An arginine jutted from a loop of Ferredoxin III, a positive charge at a site rich in aspartate and glutamate. This protein, from Pseudomonadota, was the target, and the binder was an antibody Fv. Every structure and binding outcome here came from computational prediction, and none was measured.

Target: MQTQTRDGRAWTPDYLLAIDARVCIGCGRCYKVCGRGVMTLMGVTDEDELVDPDEDDIERKVMALVDAGACIGCGACARVCPTNCQRHGAA

Starting design: VH: EVQLVESGGGLVQPGGSLRLSCAASGFTLSYNVIHWVRQAPGKGLEWVAYINPYDGSTDYADSVKGRFTISADTSKNTAYLQMNSLRAEDTAVYYCARLHPLAQYSDTGAFGYWGQGTLVTVSS VL: DIQMTQSPSSLSASVGDRVTITCRASQDIDYYLAWYQQKPGKAPKLLIYSADYLKSGVPSRFSGSGSGTDFTLTISSLQPEDFATYYCQQYISLPLTFGQGTKVEIK

Predicted starting complex, target first:
């Protein structure tokens, strides 16, 4: 699928498909640049559950994909990710 | 504790309808994609459908498309599979399943949590 | 659709044996592969995701390897409780597809 810039130049969306929670450091840069609620910060428990990051018994924090459908494929999150933990592609 | 409990299975004649329920506890359905997977007696596993209750996204296996409808009621923390125009080949144990949080790919993934299954038998 | 082919369809082995099950995808699935164990009358249980990552609480005798199209589940020292049917599953694309299963019988 293609879309266009404001002046009609062709542009192909590159949607966020996956965040590798094993590699993600939970820095939040992707969340800040996205603004559309596609991903959010979550805590990971010792049982590999995603919980509110403010819960007491979390092992670490990661960014989690919570609304893939809100993604417009702009690619900004990939450009800011320091660990290359994201996979992008066609819808 | 994360739990999924299916209900609504039973014996039905070909062409009939059933609605399966998948009651979730220990997590909020709103943030979790739910899939249905079925297993015919003595056979392997077959993916059926999914719903993302957050944005309403759905998809279906070709074998059930047009006959089955998946839905969710987040206020009841329950997903549903409406099965219409049932055929003998739909006979199976139907599982609802939730993705493992660390094994997601878009709205798909590895299934970390399964219900106990509910048997649907389609027979004259 | 991506087809998943398991080999062998069944095997018999003794307690303590090393067991290897293979799974081949008809297309490149990168590392988006899971392994499940299923005992009679029970739902499947996730063992391994992302081809080689052991799910929390699964015994370390289970391991996975591979990427692309060829994947392997290994049980390093078979235990009596490992009698079950094992399935691989790709999750890179819809429809999600499973291998036909491998039944492991303990002598």
């Amino acid at each position: 699928m293609q879309t266009q810039t404001r002046d009609g130049r062709a542009w192909t969306p590159d949607y966020l498909l996956a965040i590798d929670a094993r590699v993600c450091i939970g820095c939040g840069r992707c969340y800040k640049v996205c603004g559309r609620g596609v991903m959010t910060l979550m805590g990971v428990t010792d049982e590999d559950e995603l919980v509110d990051p403010d819960e007491d018994d979390i092992e670490r924090k990661v960014m989690a994909l919570v609304d893939a459908g809100a993604c417009i494929g702009c690619g900004a999150c990939a450009r800011v990710c320091p660990t290359n933990c994201q996979r992008h592609g066609a819808a | 504790e994360v739990q999924l409990v299916e209900s609504g299975g039973g014996l039905v004649q070909p062409g009939g309808s059933l609605r399966l329920s998948c009651a979730a506890s220990g997590f909020t359905l709103s943030y979790n994609v739910i899939h249905w997977v079925r297993q015919a007696p003595g056979k392997g596993l077959e993916w059926v459908a999914y719903i993302n209750p957050y944005d309403g996204s759905t998809d279906y296996a070709d074998s059930v498309k047009g006959r089955f409808t998946i839905s969710a009621d987040t206020s009841k923390n329950t997903a549903y599979l409406q099965m219409n125009s049932l055929r003998a080949e739909d006979t199976a144990v139907y599982y609802c399943a939730r993705l493992h949080p660390l094994a997601q790919y878009s709205d798909t993934g590895a299934f970390g949590y399964w219900g106990q299954g509910t048997l649907v038998t389609v027979s004259s | 659709d991506i087809q998943m082919t398991q080999s062998p369809s069944s095997l018999s082995a003794s307690v303590g044996d090393r067991v290897t099950i293979t799974c081949r995808a008809s297309q490149d699935i990168d590392y988006y592969l899971a392994w499940y164990q299923q005992k009679p009358g029970k739902a499947p249980k996730l063992l391994i995701y992302s081809a080689d990552y052991l799910k929390s609480g699964v015994p370390s005798r289970f391991s996975g390897s591979g990427s692309g199209t060829d994947f392997t589940l290994t049980i390093s020292s078979l235990q009596p409780e490992d009698f079950a049917t094992y399935y691989c599953q790709q999750y890179i694309s819809l429809p999600l597809t499973f291998g036909q299963g491998t039944k492991v019988e303990i002598k």

Numbering is sequential along each chain. Binder residues carry VH or VL, and unlabelled residues, like that arginine, R22, belong to the target.

At the start, CDR-H3 reached from the strand holding L17 and A18 to the one holding D48, E49 and L50. CDR-H2 lay by D67, while VL met R22 and R87.

The first step, VH Y54->R, was predicted to gain affinity. In CDR-H2, the tyrosine had simply rested against D67. Arginine kept that contact and added a salt bridge, probably a better match for a carboxylate that also had VH D55 nearby. New contacts appeared elsewhere, including a salt bridge from VL D52 to R22. This became the working design.

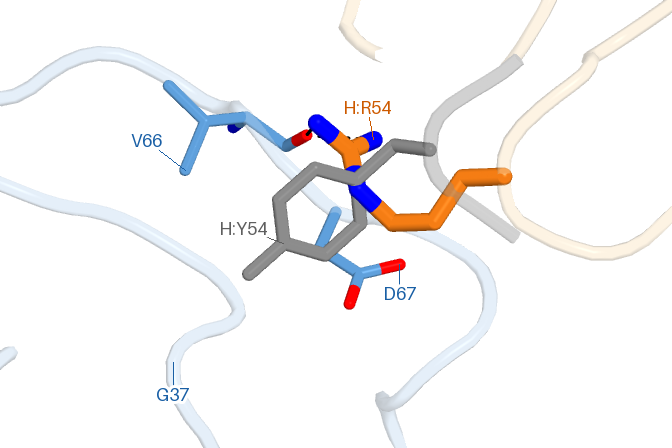
VH Y54->R is shown with the old side chain in gray, the new one in orange, and target residues V66 and D67 in blue. Each close-up shows one of several predicted models, with close polar atoms joined by dashes; the text goes by what most predictions agree on, which may be fewer bonds.

Next came VH R54->S + VH Y105->R + VH Y113->L, and the computed outcome was a steep decline. The complex could not be modelled reliably. Removing the side chains that bonded to D67 and E49 was a plausible cause, though no single replacement could be blamed.

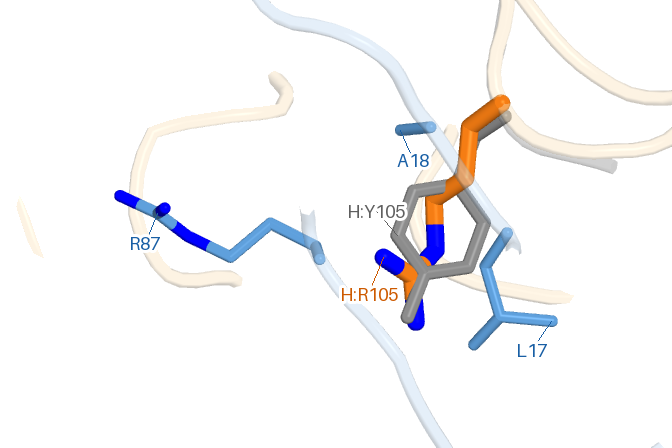
VH Y105->R is shown beside L17, A18 and R87.

With VH S106->V + VL Y32->F, the modelled bond was stronger than in the working design. In CDR-H3, valine preserved the backbone hydrogen bond to L17 and added packing against it. In CDR-L1, phenylalanine settled onto A18 and R87, which the tyrosine had only grazed. Closer nonpolar contact at either spot may have helped, and both replacements were kept.

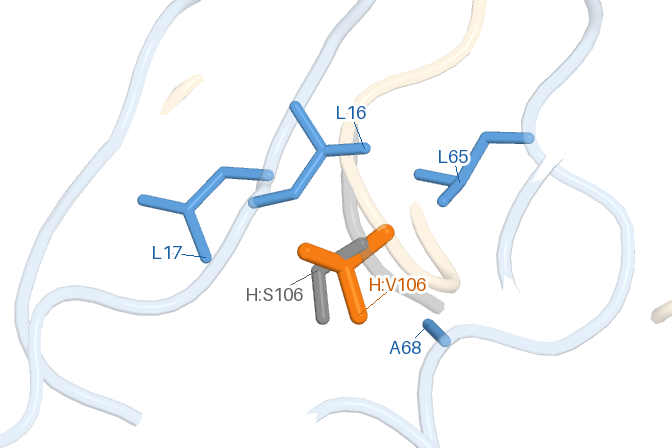
VH S106->V appears among L16, L17, L65 and A68.

If I had to sum up the prediction for VH P101->L, it would be much worse. The CDR-H3 proline had lain against E49 and L50, whereas leucine reached only L50. Proline also restricts the backbone, so its ring may have held the loop in shape.

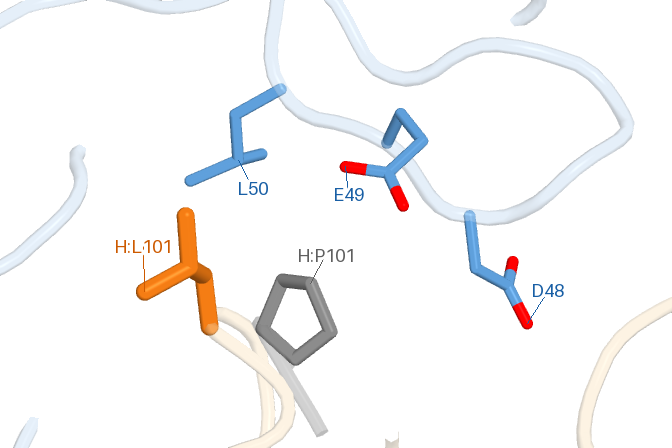
VH P101->L is drawn with D48, E49 and L50.

VH Y105->I appeared detrimental to predicted binding. At this CDR-H3 position, tyrosine had touched L17, and isoleucine touched A18 as well. Other contacts were gained too, so the contacts did not explain the decline.

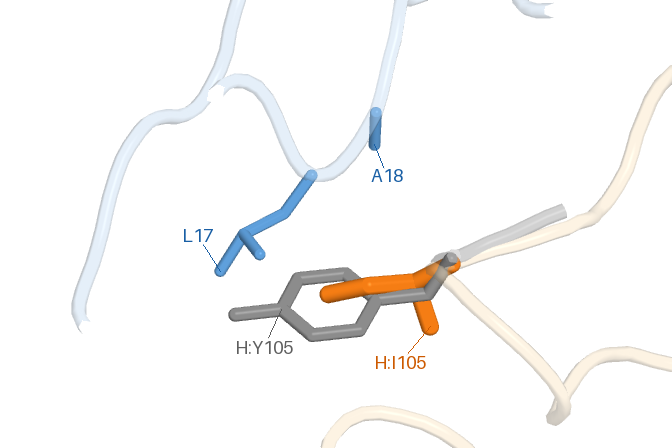
VH Y105->I is pictured next to L17 and A18.

The VH P101->G + VL F32->L + VL S56->R variant was expected to lose a great deal of affinity. The new CDR-L2 arginine formed salt bridges with D48 and E59, where serine had offered hydrogen bonds to D46 and D48. But glycine left E49 and scarcely reached L50, and leucine let go of A18 and R87. The lost packing seemingly outweighed any benefit from charge.

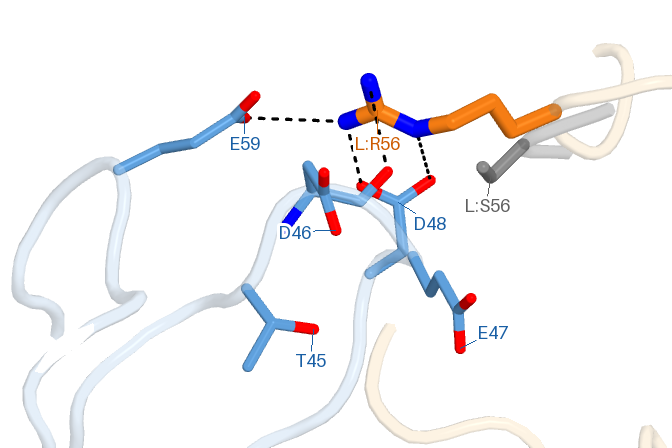
VL S56->R is shown with D46, E47, D48 and E59.

The following step was VH Y105->L + VL S50->T + VL K55->R, and predicted binding fell sharply. The old residues had contacted L17, R22 and, faintly, D48, respectively. With no trustworthy structure for the variant, the cause stayed open.

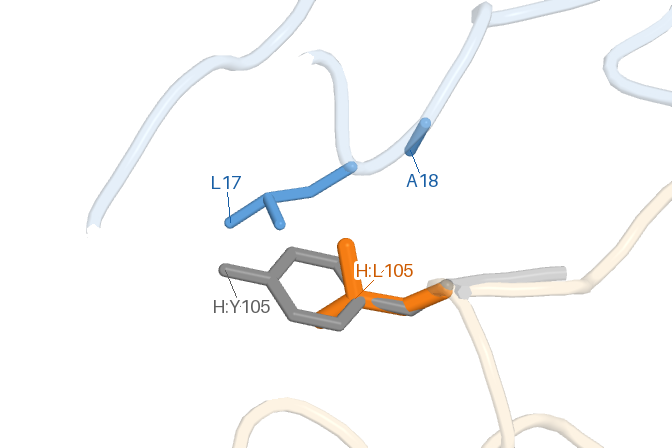
VH Y105->L appears alongside L17 and A18.

In the VL S50->A variant, the computed bond was about as strong as in the working design. This CDR-L2 position stopped packing against R22 but retained its backbone hydrogen bond to it, suggesting that the hydroxyl mattered little. The serine stayed.

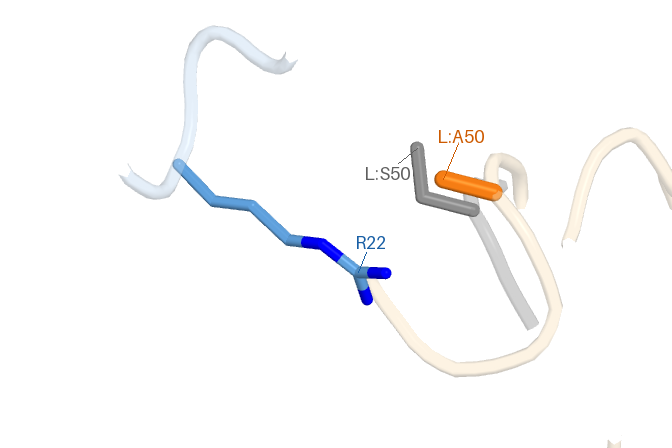
VL S50->A is drawn beside R22.

In a word, the forecast for VH R98->F + VL Y53->N was worse. In CDR-L2, asparagine still leaned on R22 as tyrosine had. At the base of CDR-H3, however, phenylalanine gave up the salt bridge to E49 and found no lasting partner, while VH P101 also slipped off E49. Leaving that glutamate less well matched was a likely cost.

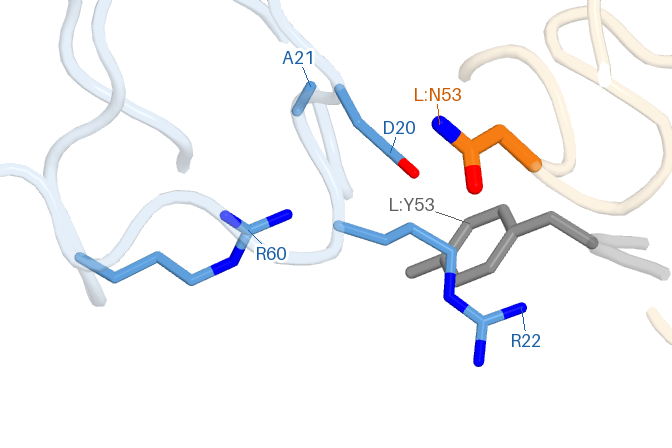
VL Y53->N is shown near D20, A21, R22 and R60.

VH Y105->R, now on its own, appeared beneficial to modelled binding and joined the working design. Arginine lay along L17 and A18, where tyrosine had met only L17. Isoleucine had made those same contacts and fared worse, so the advantage may have come from flexibility or from positive charge near an acidic target, although no salt bridge appeared. The second step had hidden this useful replacement inside a losing combination.

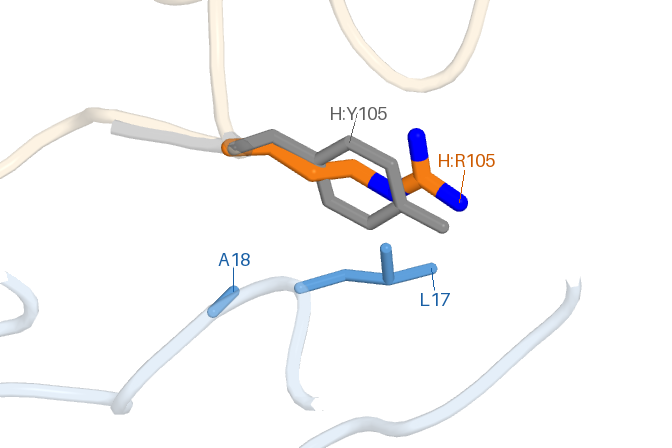
VH Y105->R is pictured with L17 and A18.

The VH R105->V + VL F32->N + VL K55->R variant was predicted to lose affinity heavily. Valine still covered L17 and A18, and VL position 55 lost only a glancing touch on D48. The clearest difference was that the small, polar asparagine abandoned A18 and R87, again hinting at the value of the aromatic ring.

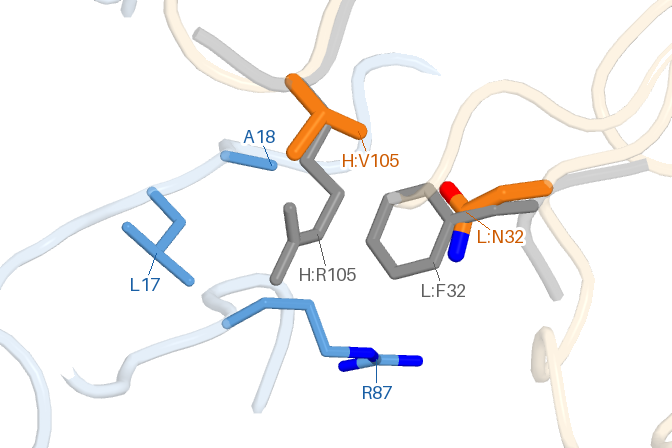
VH R105->V + VL F32->N is shown around L17, A18 and R87.

CDR-H3 then received VH P101->L + VH L102->K + VH Q104->I, and the result was a large computed decline. No dependable binding geometry emerged. The glutamine had hardly touched A18, but VH L102 had nestled among A21, V44, D48 and L50, a mostly nonpolar patch likely to disfavor lysine. The proline replacement had also been costly alone.

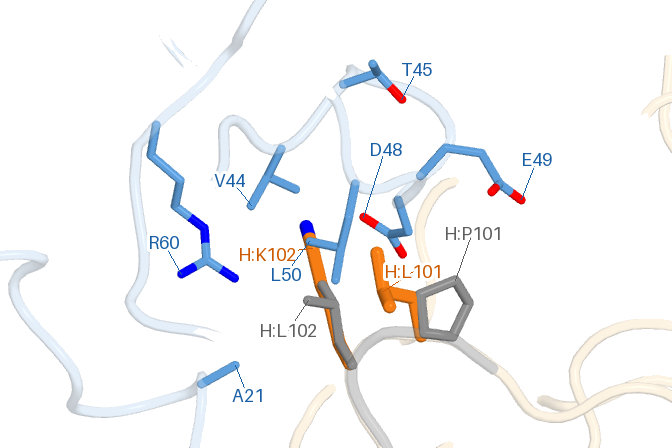
VH P101->L + VH L102->K is overlaid on the earlier design's pose, near A21, V44, D48, E49 and L50.

With VL Y53->D, the predicted bond was weaker than in the working design. Aspartate still touched R22, but it brought a negative charge close to D20, and VL Y31 and VL S50 lost their packing on R22. Repulsion and the missing ring could both have contributed.

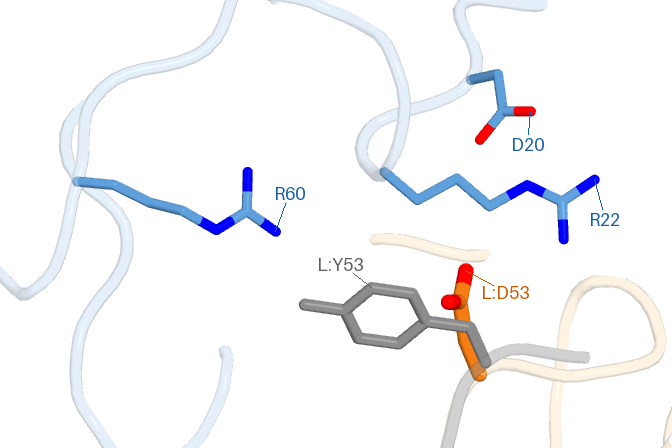
VL Y53->D appears with D20, R22 and R60.

My short verdict on the prediction for VH R105->E + VL Y31->G + VL Y49->H was far worse. The variant could not be placed on the target with confidence. Glutamate reversed the charge beside L17 and A18, and glycine removed a ring that had contacted D20, R22 and R87, so either might have hurt. The framework residue VL Y49 had only brushed D48.

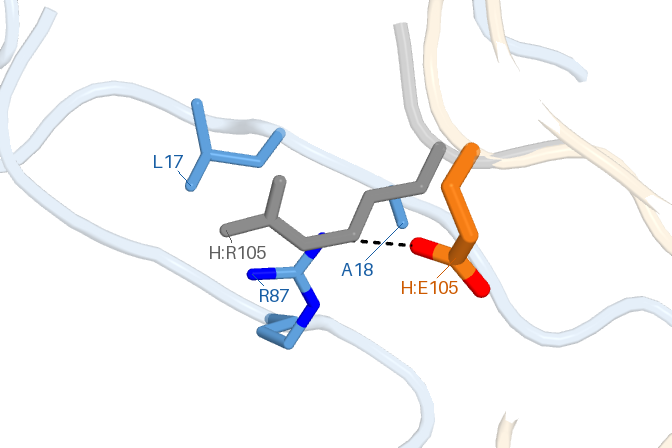
VH R105->E is drawn next to L17, A18 and R87.

VH S57->N + VH F111->L + VL D52->K looked beneficial to computed binding, and all three were carried forward. Neither VH position, in CDR-H2 and CDR-H3, held a stable target contact before or after, and the CDR-L2 lysine gave up the salt bridge to R22. The benefit may have been indirect: VL Y49 now hydrogen bonded to R22, VL Y53 did so to D20, and VH V106 reached A68.

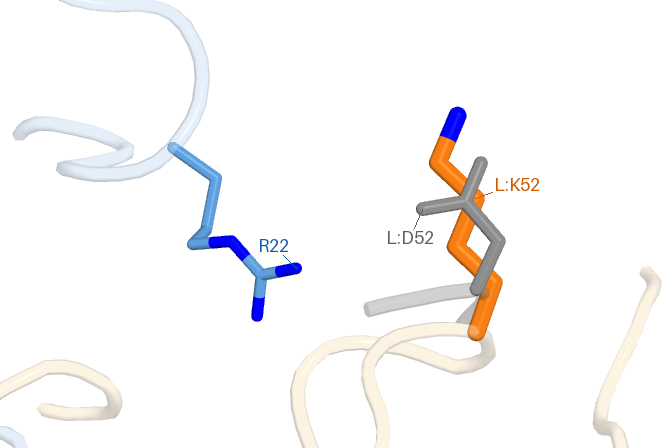
VL D52->K is shown beside R22.

The VH V106->K variant was expected to lose affinity. Lysine maintained the backbone bond and packing with L17 but lost A68. A compact nonpolar side chain apparently suited the space between that leucine and alanine better than a long, charged one.

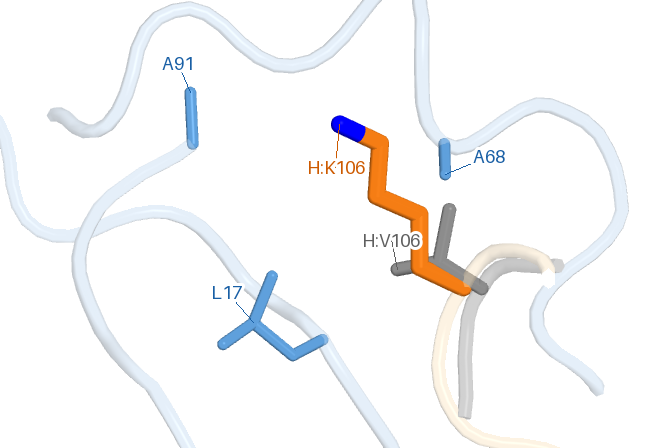
VH V106->K is pictured among L17, A68 and A91.

Another step made VH Y113->R + VL Y31->N + VL Y53->D, and modelled binding dropped steeply. In CDR-H3, arginine turned a hydrogen bond with E49 into a salt bridge, and the aspartate paired with R22. Yet that aspartate also swapped a hydrogen bond to D20 for likely repulsion, and asparagine largely withdrew from R87. The new salt bridges evidently did not compensate.

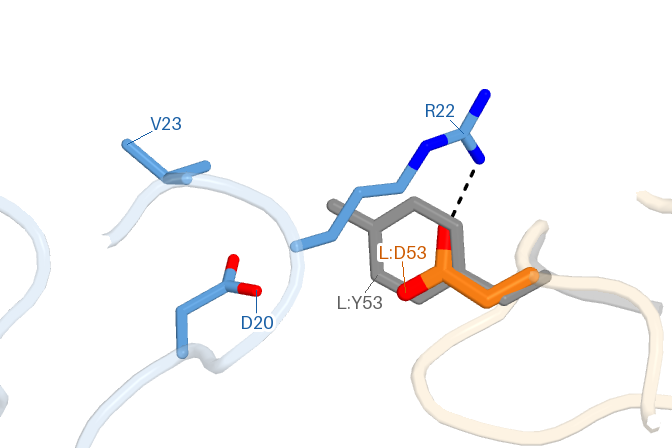
VL Y53->D is shown near D20, R22 and V23.

In the VH R105->H + VL Y31->N + VL Y49->D variant, the predicted bond roughly matched that of the working design. Histidine held L17 but lost A18, asparagine lost R87, and aspartate converted a hydrogen bond with R22 into a salt bridge. VH L102 also reached R22, while VL Y53 left D20. Gains and losses may have cancelled, and the variant was not adopted.

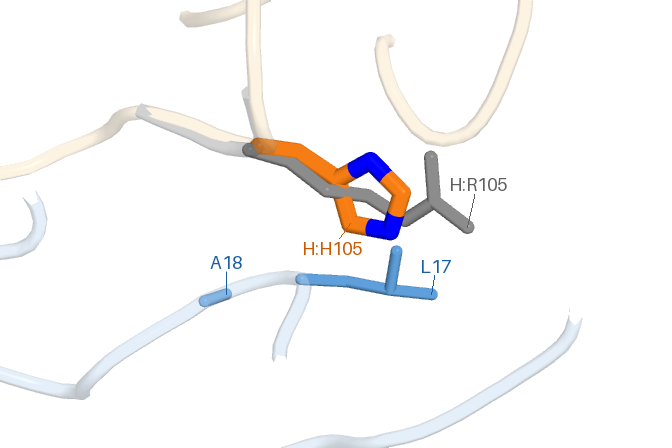
VH R105->H appears beside L17 and A18.

The best design, predicted to bind far better than the start, carried VH Y54->R + VH S57->N + VH Y105->R + VH S106->V + VH F111->L + VL Y32->F + VL D52->K.

Final design: VH: EVQLVESGGGLVQPGGSLRLSCAASGFTLSYNVIHWVRQAPGKGLEWVAYINPRDGNTDYADSVKGRFTISADTSKNTAYLQMNSLRAEDTAVYYCARLHPLAQRVDTGALGYWGQGTLVTVSS VL: DIQMTQSPSSLSASVGDRVTITCRASQDIDYFLAWYQQKPGKAPKLLIYSAKYLKSGVPSRFSGSGSGTDFTLTISSLQPEDFATYYCQQYISLPLTFGQGTKVEIK

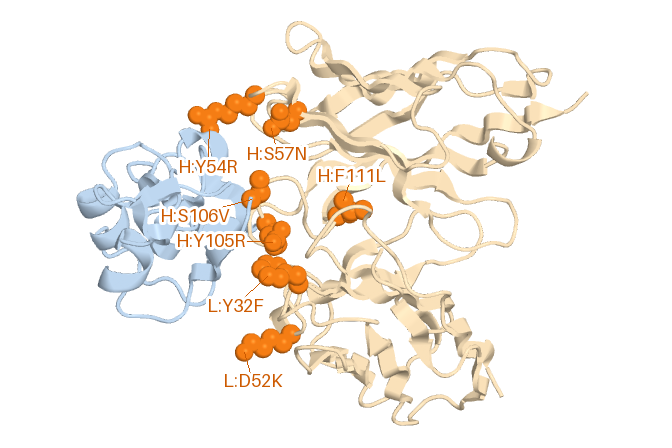
The whole final complex is shown with the target in pale blue, the binder in pale orange, and side chains that differ from the start as orange spheres.

For this target, the predictions favored arginine at VH 54 for D67 and at VH 105 over L17 and A18, the two gains shown by single replacements. They favored keeping VH R98 and VH Y113 as partners for E49, proline at VH 101 against E49 and L50, leucine at VH 102 in the mostly nonpolar patch, and a compact valine at VH 106, whose backbone paired with L17. On VL, the preferred surface was largely aromatic: VL Y31 and VL F32 against R87, beside the salt bridge from VL D30, and VL Y53 spanning D20 and R22.

The predictions argued against replacing the proline, putting isoleucine at VH 105 or lysine at VH 106, and placing an acid at VL 53, where reaching for R22 also meant approaching D20. Combinations that removed the VL F32 ring fared badly too, and extra salt bridges were no dependable substitute for close packing.